# Designing a minibinder against ribonuclease VapC

Our target is the bacterial ribonuclease VapC: MPGSFFDTNVLIYLASGDTEKADKAEAILADGGAISVQVLNELANVGRRKMHLSWSELHGFLDTLRGLLTVHPITIETHQTGLALAERHGLSTYDAMIAAAALHAGCDRLWSEDMQHGMVLDEGLRIVNPFRAAD

We start from this 72-residue minibinder: MSEAEKKLAKKRKKFFAEFKKARKETNEEVEKFLKAIGADDDDDDLKEAVQLYLYSVFPNIMYSLYLKILIQ

Computed backbone of the complex, before any changes:
Amino acid sequence: MPGSFFDTNVLIYLASGDTEKADKAEAILADGGAISVQVLNELANVGRRKMHLSWSELHGFLDTLRGLLTVHPITIETHQTGLALAERHGLSTYDAMIAAAALHAGCDRLWSEDMQHGMVLDEGLRIVNPFRAAD
Amino acid sequence: MSEAEKKLAKKRKKFFAEFKKARKETNEEVEKFLKAIGADDDDDDLKEAVQLYLYSVFPNIMYSLYLKILIQ
């Protein structure tokens, strides 16, 4: 029952011309999982400012994502957990809020390009970068 | 897994399979366009103009095709 939680960049790569990253994003999203409502807010901003979606296109995209993924709210409790994570693990406050949402969703894996791959946070939450280049 | 969860999982897999198909078709059209104009050369002004055009057209076209397939 432990599940996947996705950071915003995973969803942005769905529309990427970078086929390798887009394929990886599609594969992990197809198995299902959860996002924070903050991800929807960030996608709205990117969709309008960078991708130039019409409002109709944006609403349709976000509505579809809400139907396919579990969306978790940001609460006072999430914020408090996030500040503790930021202090304990040296995370930025934005990263910590996403991690806190993942913990509160009961996920054991947080898919993120921007956080440190392999980091293990409270309750065994593992940060995994699906776009990591092999060396 | 409940019947509702099974239905959602199938819908999600179909959705991302169709999205992948639409994205690959769009990328193929972008590649054809880049080859037709020689976008791998050293003409920085042409490359910049192509990138601006592609940024403005193909992401929006892909989302438009995608949304038309999925909004029902």
């Amino acid at each position: 029952m432990p599940g996947s939680f996705f950071d915003t960049n995973v969803l942005i790569y769905l529309a990427s011309g970078d086929t390798e990253k887009a394929d990886k994003a599609e594969a992990i999203l197809a198995d299902g999982g959860a996002i924070s409502v903050q991800v929807l807010n960030e996608l709205a901003n990117v969709g309008r400012r960078k991708m130039h979606l019409s409002w109709s296109e944006l609403h349709g995209f976000l509505d579809t994502l809400r139907g396919l993924l579990t969306v978790h709210p940001i609460t006072i409790e999430t914020h408090q957990t996030g500040l503790a994570l930021a202090e304990r693990h040296g995370l930025s406050t934005y990263d910590a809020m996403i991690a806190a949402a993942a913990l509160h969703a009961g996920c054991d894996r947080l898919w993120s390009e921007d956080m440190q791959h392999g980091m293990v946070l409270d309750e065994g939450l593992r940060i995994v970068n699906p776009f990591r280049a092999a060396d | 897994m409940s019947e509702a969860e099974k239905k959602l999982a199938k819908k999600r897999k179909k959705f991302f399979a169709e999205f992948k198909k639409a994205r690959k078709e769009t990328n193929e059209e972008v590649e054809k366009f880049l080859k037709a104009i020689g976008a791998d050369d050293d003409d920085d002004d042409l490359k910049e103009a192509v990138q601006l055009y592609l940024y403005s057209v193909f992401p929006n076209i892909m989302y438009s095709l995608y949304l038309k397939i999925l909004i029902q």

Every structure and binding effect described here is a computational prediction, not a measurement.

## Design 1: K24Y

Should the binder carry K24Y, its predicted affinity rises. The starting design has no reliable placement on the target, whereas Tyr24, in the binder's first helix, rests against target Thr19 and Asp23 and hydrogen-bonds to the latter. Its ring and hydroxyl may help settle the helix. This becomes the parent sequence, the one we build on.

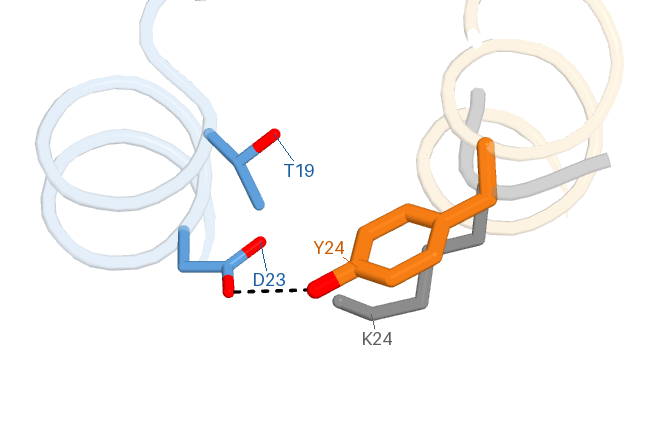
K24Y beside target Thr19 and Asp23, with the old side chain gray, the new one orange and target residues blue. The close-ups each come from a single predicted structure, whose polar contacts are dashed; some don't hold up in repeat predictions, and the text doesn't count them.

## Design 2: L8F/M62L/K68R

Compared with the parent sequence, L8F/M62L/K68R is predicted to bind far better. Leu62, in the second helix, meets target Leu14 and Phe61, where methionine made no lasting contact. Phe8 only grazes target Gly67, whereas Leu8 lay against target Leu68, and binder position 68 stays unengaged.

The binder also shifts: its Phe16 gains target Glu26 and Leu68, its Phe58 gains Ala15, and its Lys20 leaves Glu26. Better hydrophobic packing is a plausible cause, though no single mutation can be credited. We keep all three.

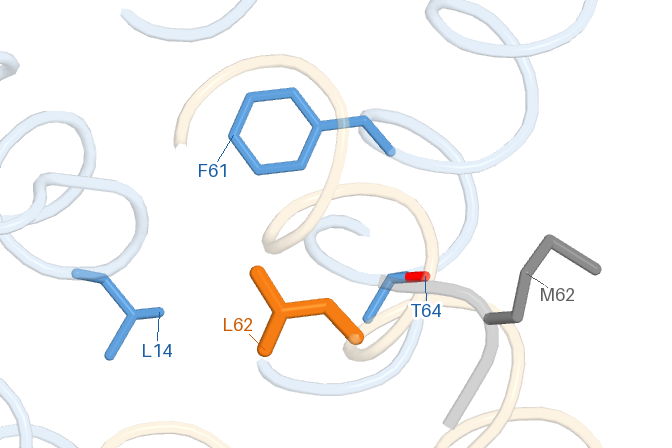
M62L near target Leu14, Phe61 and Thr64, with the old binder overlaid on the new pose.

## Design 3: R23H

It seems from the prediction that R23H binds far less strongly than the parent sequence. Binder Arg23 lies against target Ala22 and forms salt bridges with Asp23 and Glu26. Histidine, shorter and mostly uncharged, probably cannot replace these, and the variant finds no dependable placement.

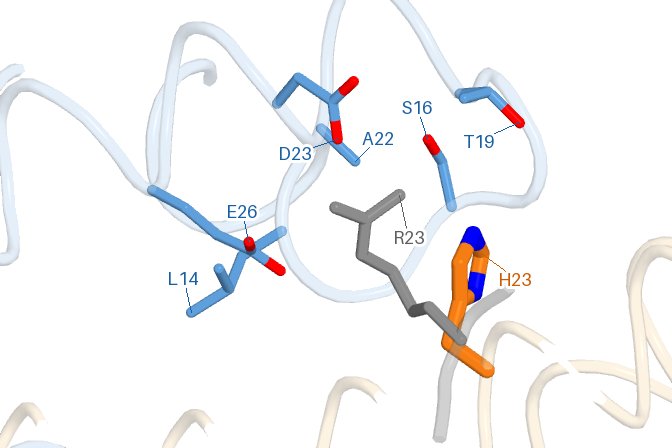
R23H overlaid on the parent's pose, near target Ala22, Asp23 and Glu26.

## Design 4: N27D

Let's talk about N27D. It badly hurts predicted binding. Binder Asn27 hydrogen-bonds to target Thr19, while aspartate leaves the docking uncertain. Losing the amide donor, or adding negative charge near an acidic patch, may be responsible.

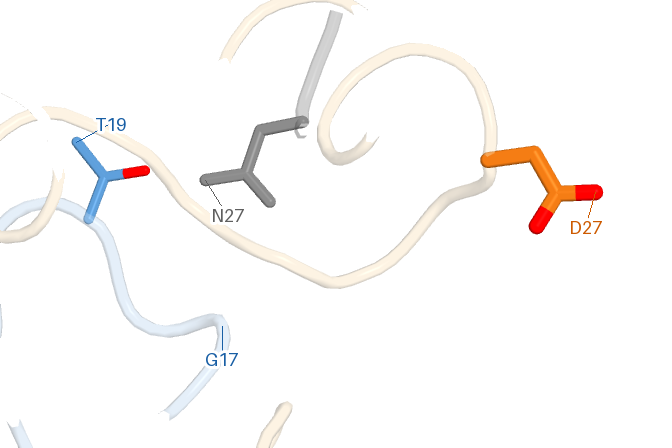
N27D overlaid on the parent's pose, near target Gly17 and Thr19.

## Design 5: L54Q

Should the binder carry L54Q, its computed affinity falls sharply. No convincing complex emerges, yet binder Leu54 only brushes target Ala15 and Gly17, so the contacts don't explain the loss. Perhaps leucine supports the binder's own fold.

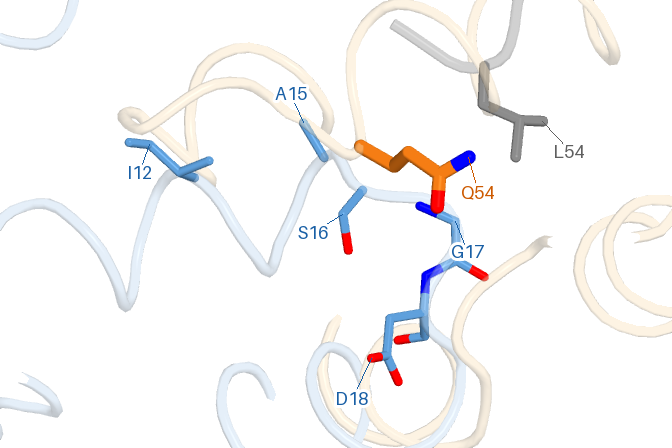
L54Q overlaid on the parent's pose, near target Ala15, Ser16 and Gly17.

## Design 6: Q51H/N60H/Y66T

Set against the parent sequence, Q51H/N60H/Y66T is predicted to bind worse. His51 loses glutamine's faint contact with target Ser16 and Gly17, while His60 keeps the hydrogen bond to target Glu57. Thr66 trades tyrosine's packing against target Asp63 and Thr64 for a hydrogen bond to Thr64, and binder Pro59 loses target Phe61. Reduced packing may be the cost.

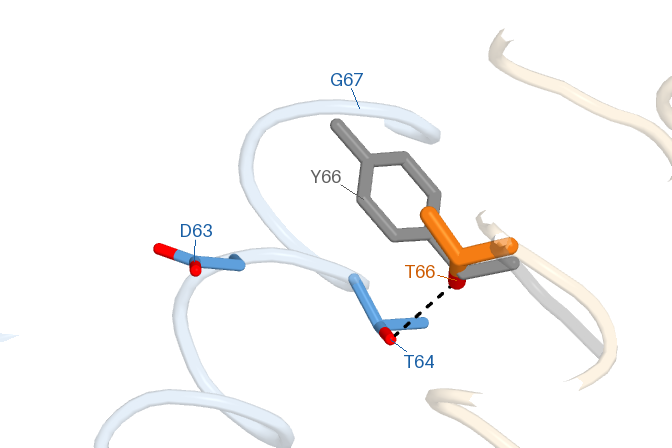
Y66T beside target Asp63, Thr64 and Gly67.

## Design 7: F16R

F16R appears, as modelled, to bind far more weakly than the parent sequence. Binder Phe16 nestles among target Leu14, Glu26, Leu29, Ala30 and Leu68. With arginine, no clear binding mode remains, probably because this largely nonpolar patch accommodates a charge poorly.

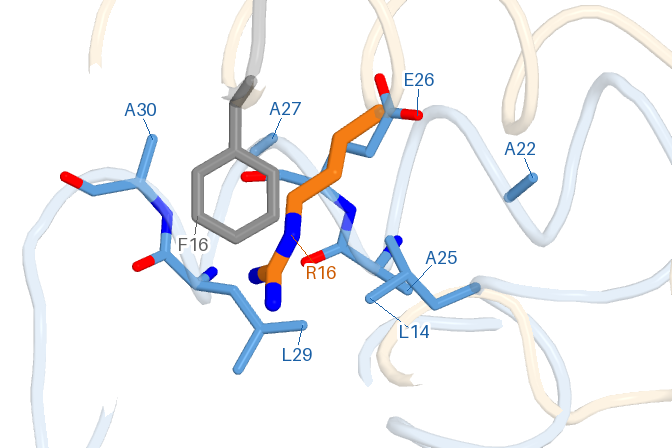
F16R overlaid on the parent's pose, near target Leu14, Glu26, Leu29 and Ala30.

## Design 8: Y63D

Now consider Y63D. It greatly weakens predicted binding. Binder Tyr63 covers target Gly60, whose lack of a side chain leaves room for a ring. Aspartate would cover less and bring its charge near target Glu57 and Asp63, which may be why this variant cannot be placed reliably.

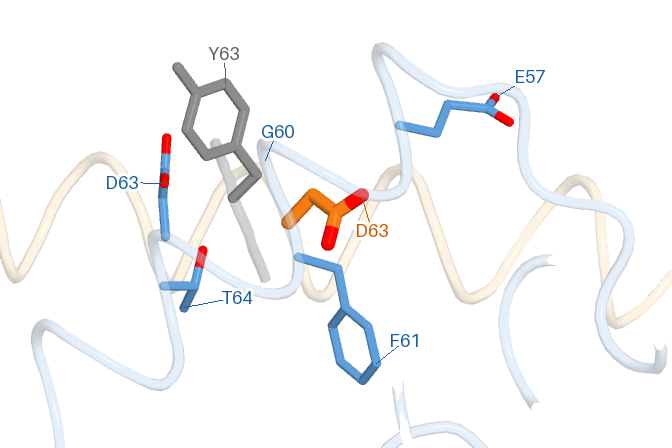
Y63D overlaid on the parent's pose, near target Glu57, Gly60 and Asp63.

## Design 9: K47E/Y63H/Y66F

Should the binder carry K47E/Y63H/Y66F, its affinity is expected to drop steeply. Binder position 47 makes no lasting contact either way. His63 merely grazes target Leu53 instead of covering Gly60, and Phe66 meets target Phe61 and Thr64 rather than Asp63 and Thr64. Losing Tyr63 is a suspect, but we cannot separate the three effects.

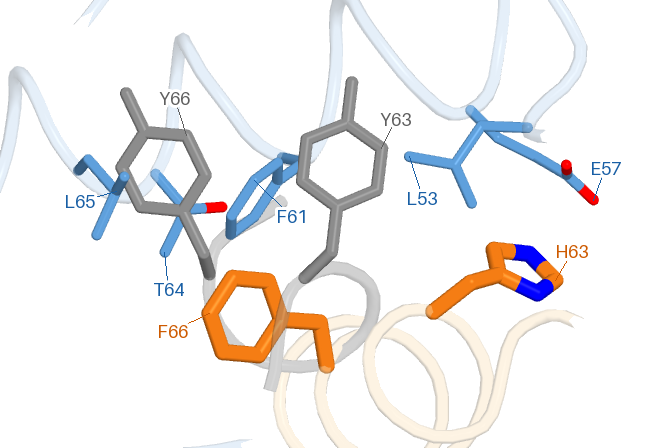
Y66F and Y63H near target Leu53, Phe61 and Thr64, with the old binder overlaid on the new pose.

## Design 10: N60K

Weighed against the parent sequence, N60K has about equivalent predicted binding. Lysine replaces asparagine's hydrogen bond to target Glu57 with a salt bridge. The cost of desolvating the charges may cancel the benefit. We keep asparagine.

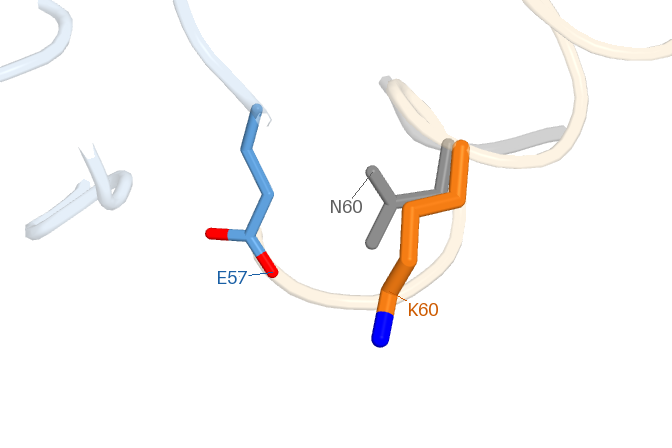
N60K beside target Glu57.

## Design 11: P59V

It seems from the model that P59V binds more strongly than the parent sequence. Binder Pro59 touches target Ala15, Leu53 and Phe61; valine keeps the last two and exchanges Ala15 for Glu57. Binder Leu52 gains target Met51, and binder Ser56 gains a hydrogen bond to Glu57, against which binder Asn60 stops packing.

Valine restores the backbone NH that proline lacks, so the second helix may sit more comfortably. We carry P59V forward.

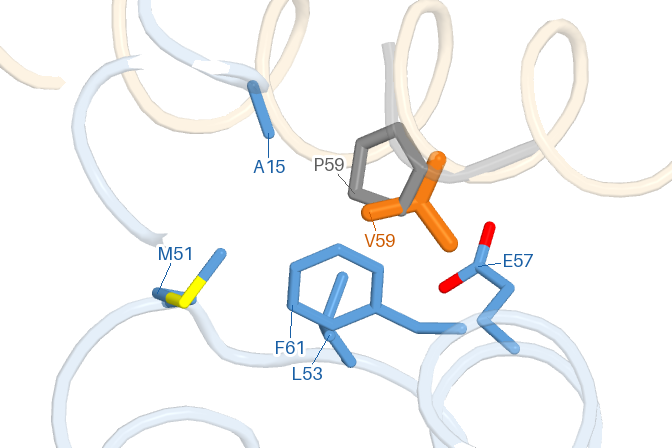
P59V among target Ala15, Met51, Leu53, Glu57 and Phe61.

## Design 12: N60K

Let's talk about N60K on this new parent sequence. It leaves predicted binding essentially unchanged. Again a salt bridge replaces the hydrogen bond to target Glu57, and binder Lys20 now reaches target Glu26. Either polar partner seems adequate for Glu57, and asparagine stays.

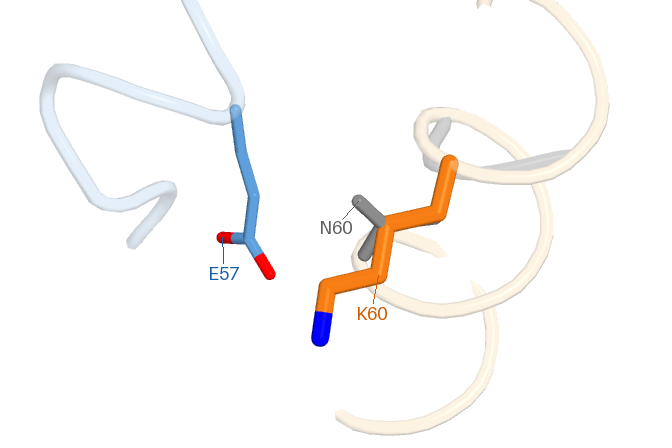
N60K next to target Glu57.

## Design 13: F8Y/F15W/Q51S

Should the binder carry F8Y/F15W/Q51S, its predicted affinity holds roughly steady. Tyr8 turns a glancing contact into a hydrogen bond with the backbone of target Gly67. Trp15 rests on target Thr64 and Leu68 as phenylalanine did, and Ser51 gives up glutamine's light touch.

Elsewhere, gains and losses may balance: binder Leu62, for example, gains target Thr64, but both it and binder Phe16 lose target Leu14. We keep none of these mutations.

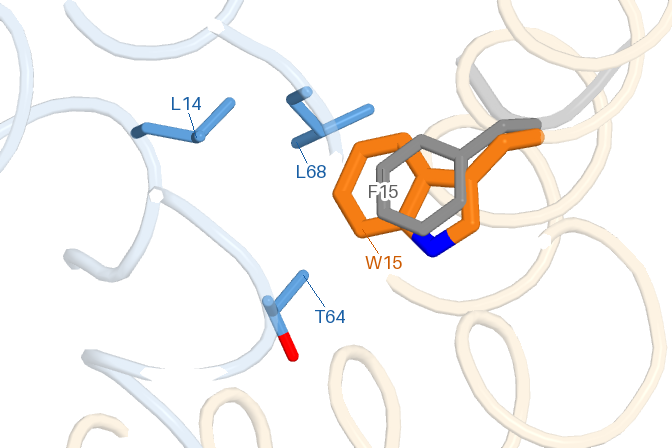
F15W beside target Leu14, Thr64 and Leu68.

## Design 14: Y24K

Compared with the parent sequence, Y24K is predicted to bind about equally well. Lysine swaps tyrosine's packing and hydrogen bond for a salt bridge with target Asp23, and binder Lys20 picks up target Glu26. This undoes our first mutation, so tyrosine apparently matters less once other contacts hold the binder in place. Tyr24 stays.

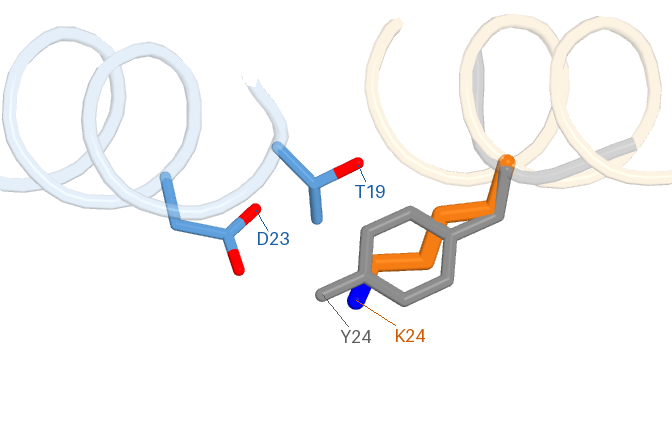
Y24K beside target Thr19 and Asp23.

## Design 15: L62I

L62I seems, by computation, to bind about as strongly as the parent sequence. Isoleucine preserves leucine's contacts with target Leu14 and Phe61 and adds Thr64, suggesting that either branched hydrophobic side chain fits. We retain leucine.

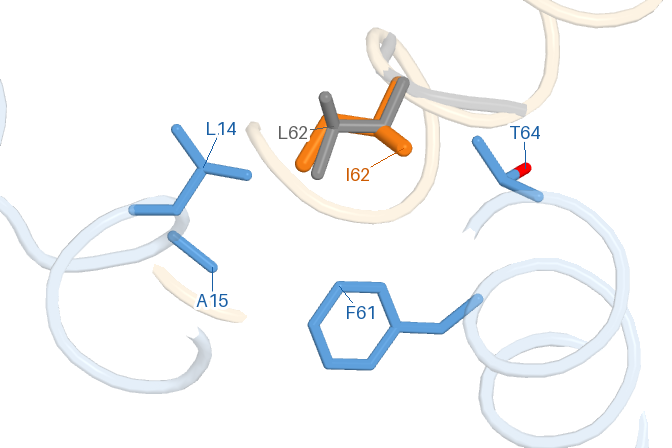
L62I among target Leu14, Ala15, Phe61 and Thr64.

## Design 16: R23K/S56L/Y63N

Let's turn to R23K/S56L/Y63N. It severely hurts predicted binding, leaving no trustworthy docking. It replaces the arginine that bridges target Asp23 and Glu26, the serine bonded to target Glu57, and the ring over target Gly60. Any of these could matter, so we cannot say whether lysine alone would serve at binder position 23.

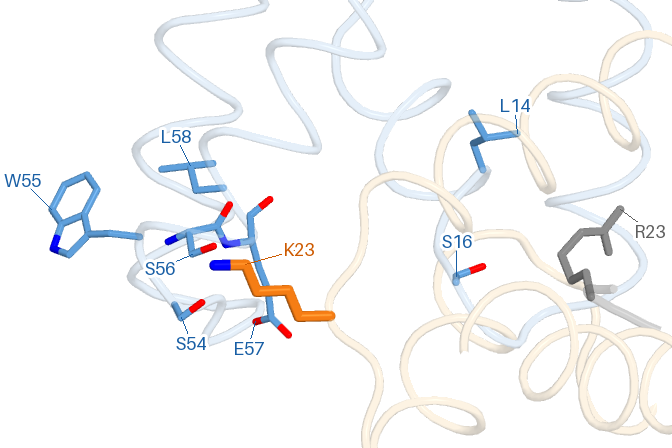
R23K overlaid on the parent's pose, with target Leu14, Ser16 and Ser54 through Leu58 drawn.

## Design 17: Y66L

Should the binder carry Y66L, its modelled affinity stays about level. Leucine lies against target Asp63 and Thor64 just as tyrosine does, so bulk may matter more here than aromaticity. The parent sequence stands.

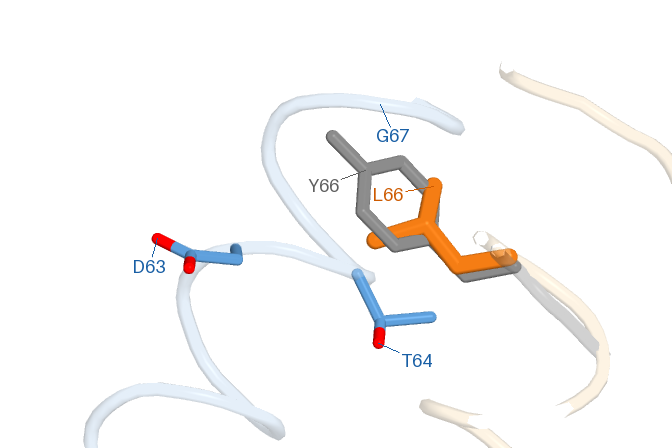
Y66L beside target Asp63, Thr64 and Gly67.

## L8F/K24Y/P59V/M62L/K68R

The best design overall carries these five mutations and is predicted to bind far better than the start, with a confidently modelled interface.

Its sequence is: MSEAEKKFAKKRKKFFAEFKKARYETNEEVEKFLKAIGADDDDDDLKEAVQLYLYSVFVNILYSLYLRILIQ

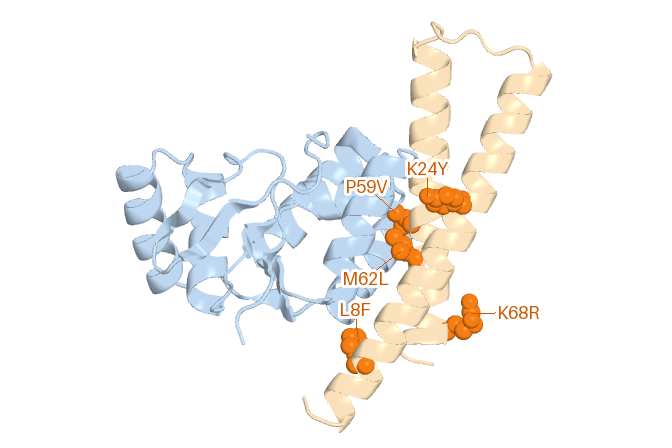
The whole final complex, with the target pale blue, the binder pale orange and side chains that differ from the start as orange spheres.

So what does VapC want from a binder? On the binder's first helix, the predictions favor a large hydrophobic residue, Phe16, against target Leu14, Leu29 and Leu68. They also favor Arg23 pairing with target Asp23 and Glu26, and neutral Asn27 bonding to target Thr19.

On the second helix, they favor valine over proline at 59 and leucine or isoleucine at 62, both against target Phe61. They also favor Tyr63 over target Gly60, and Leu54 despite its slight contact. There is latitude elsewhere in the finished binder: tyrosine or lysine at 24, asparagine or lysine at 60, and tyrosine or leucine at 66.

The predictions argue against arginine at binder position 16, histidine at 23, glutamine at 54, and aspartate at 27 or 63, near this target's acidic residues. They also give no reason to expect stronger binding merely from turning a hydrogen bond into a salt bridge.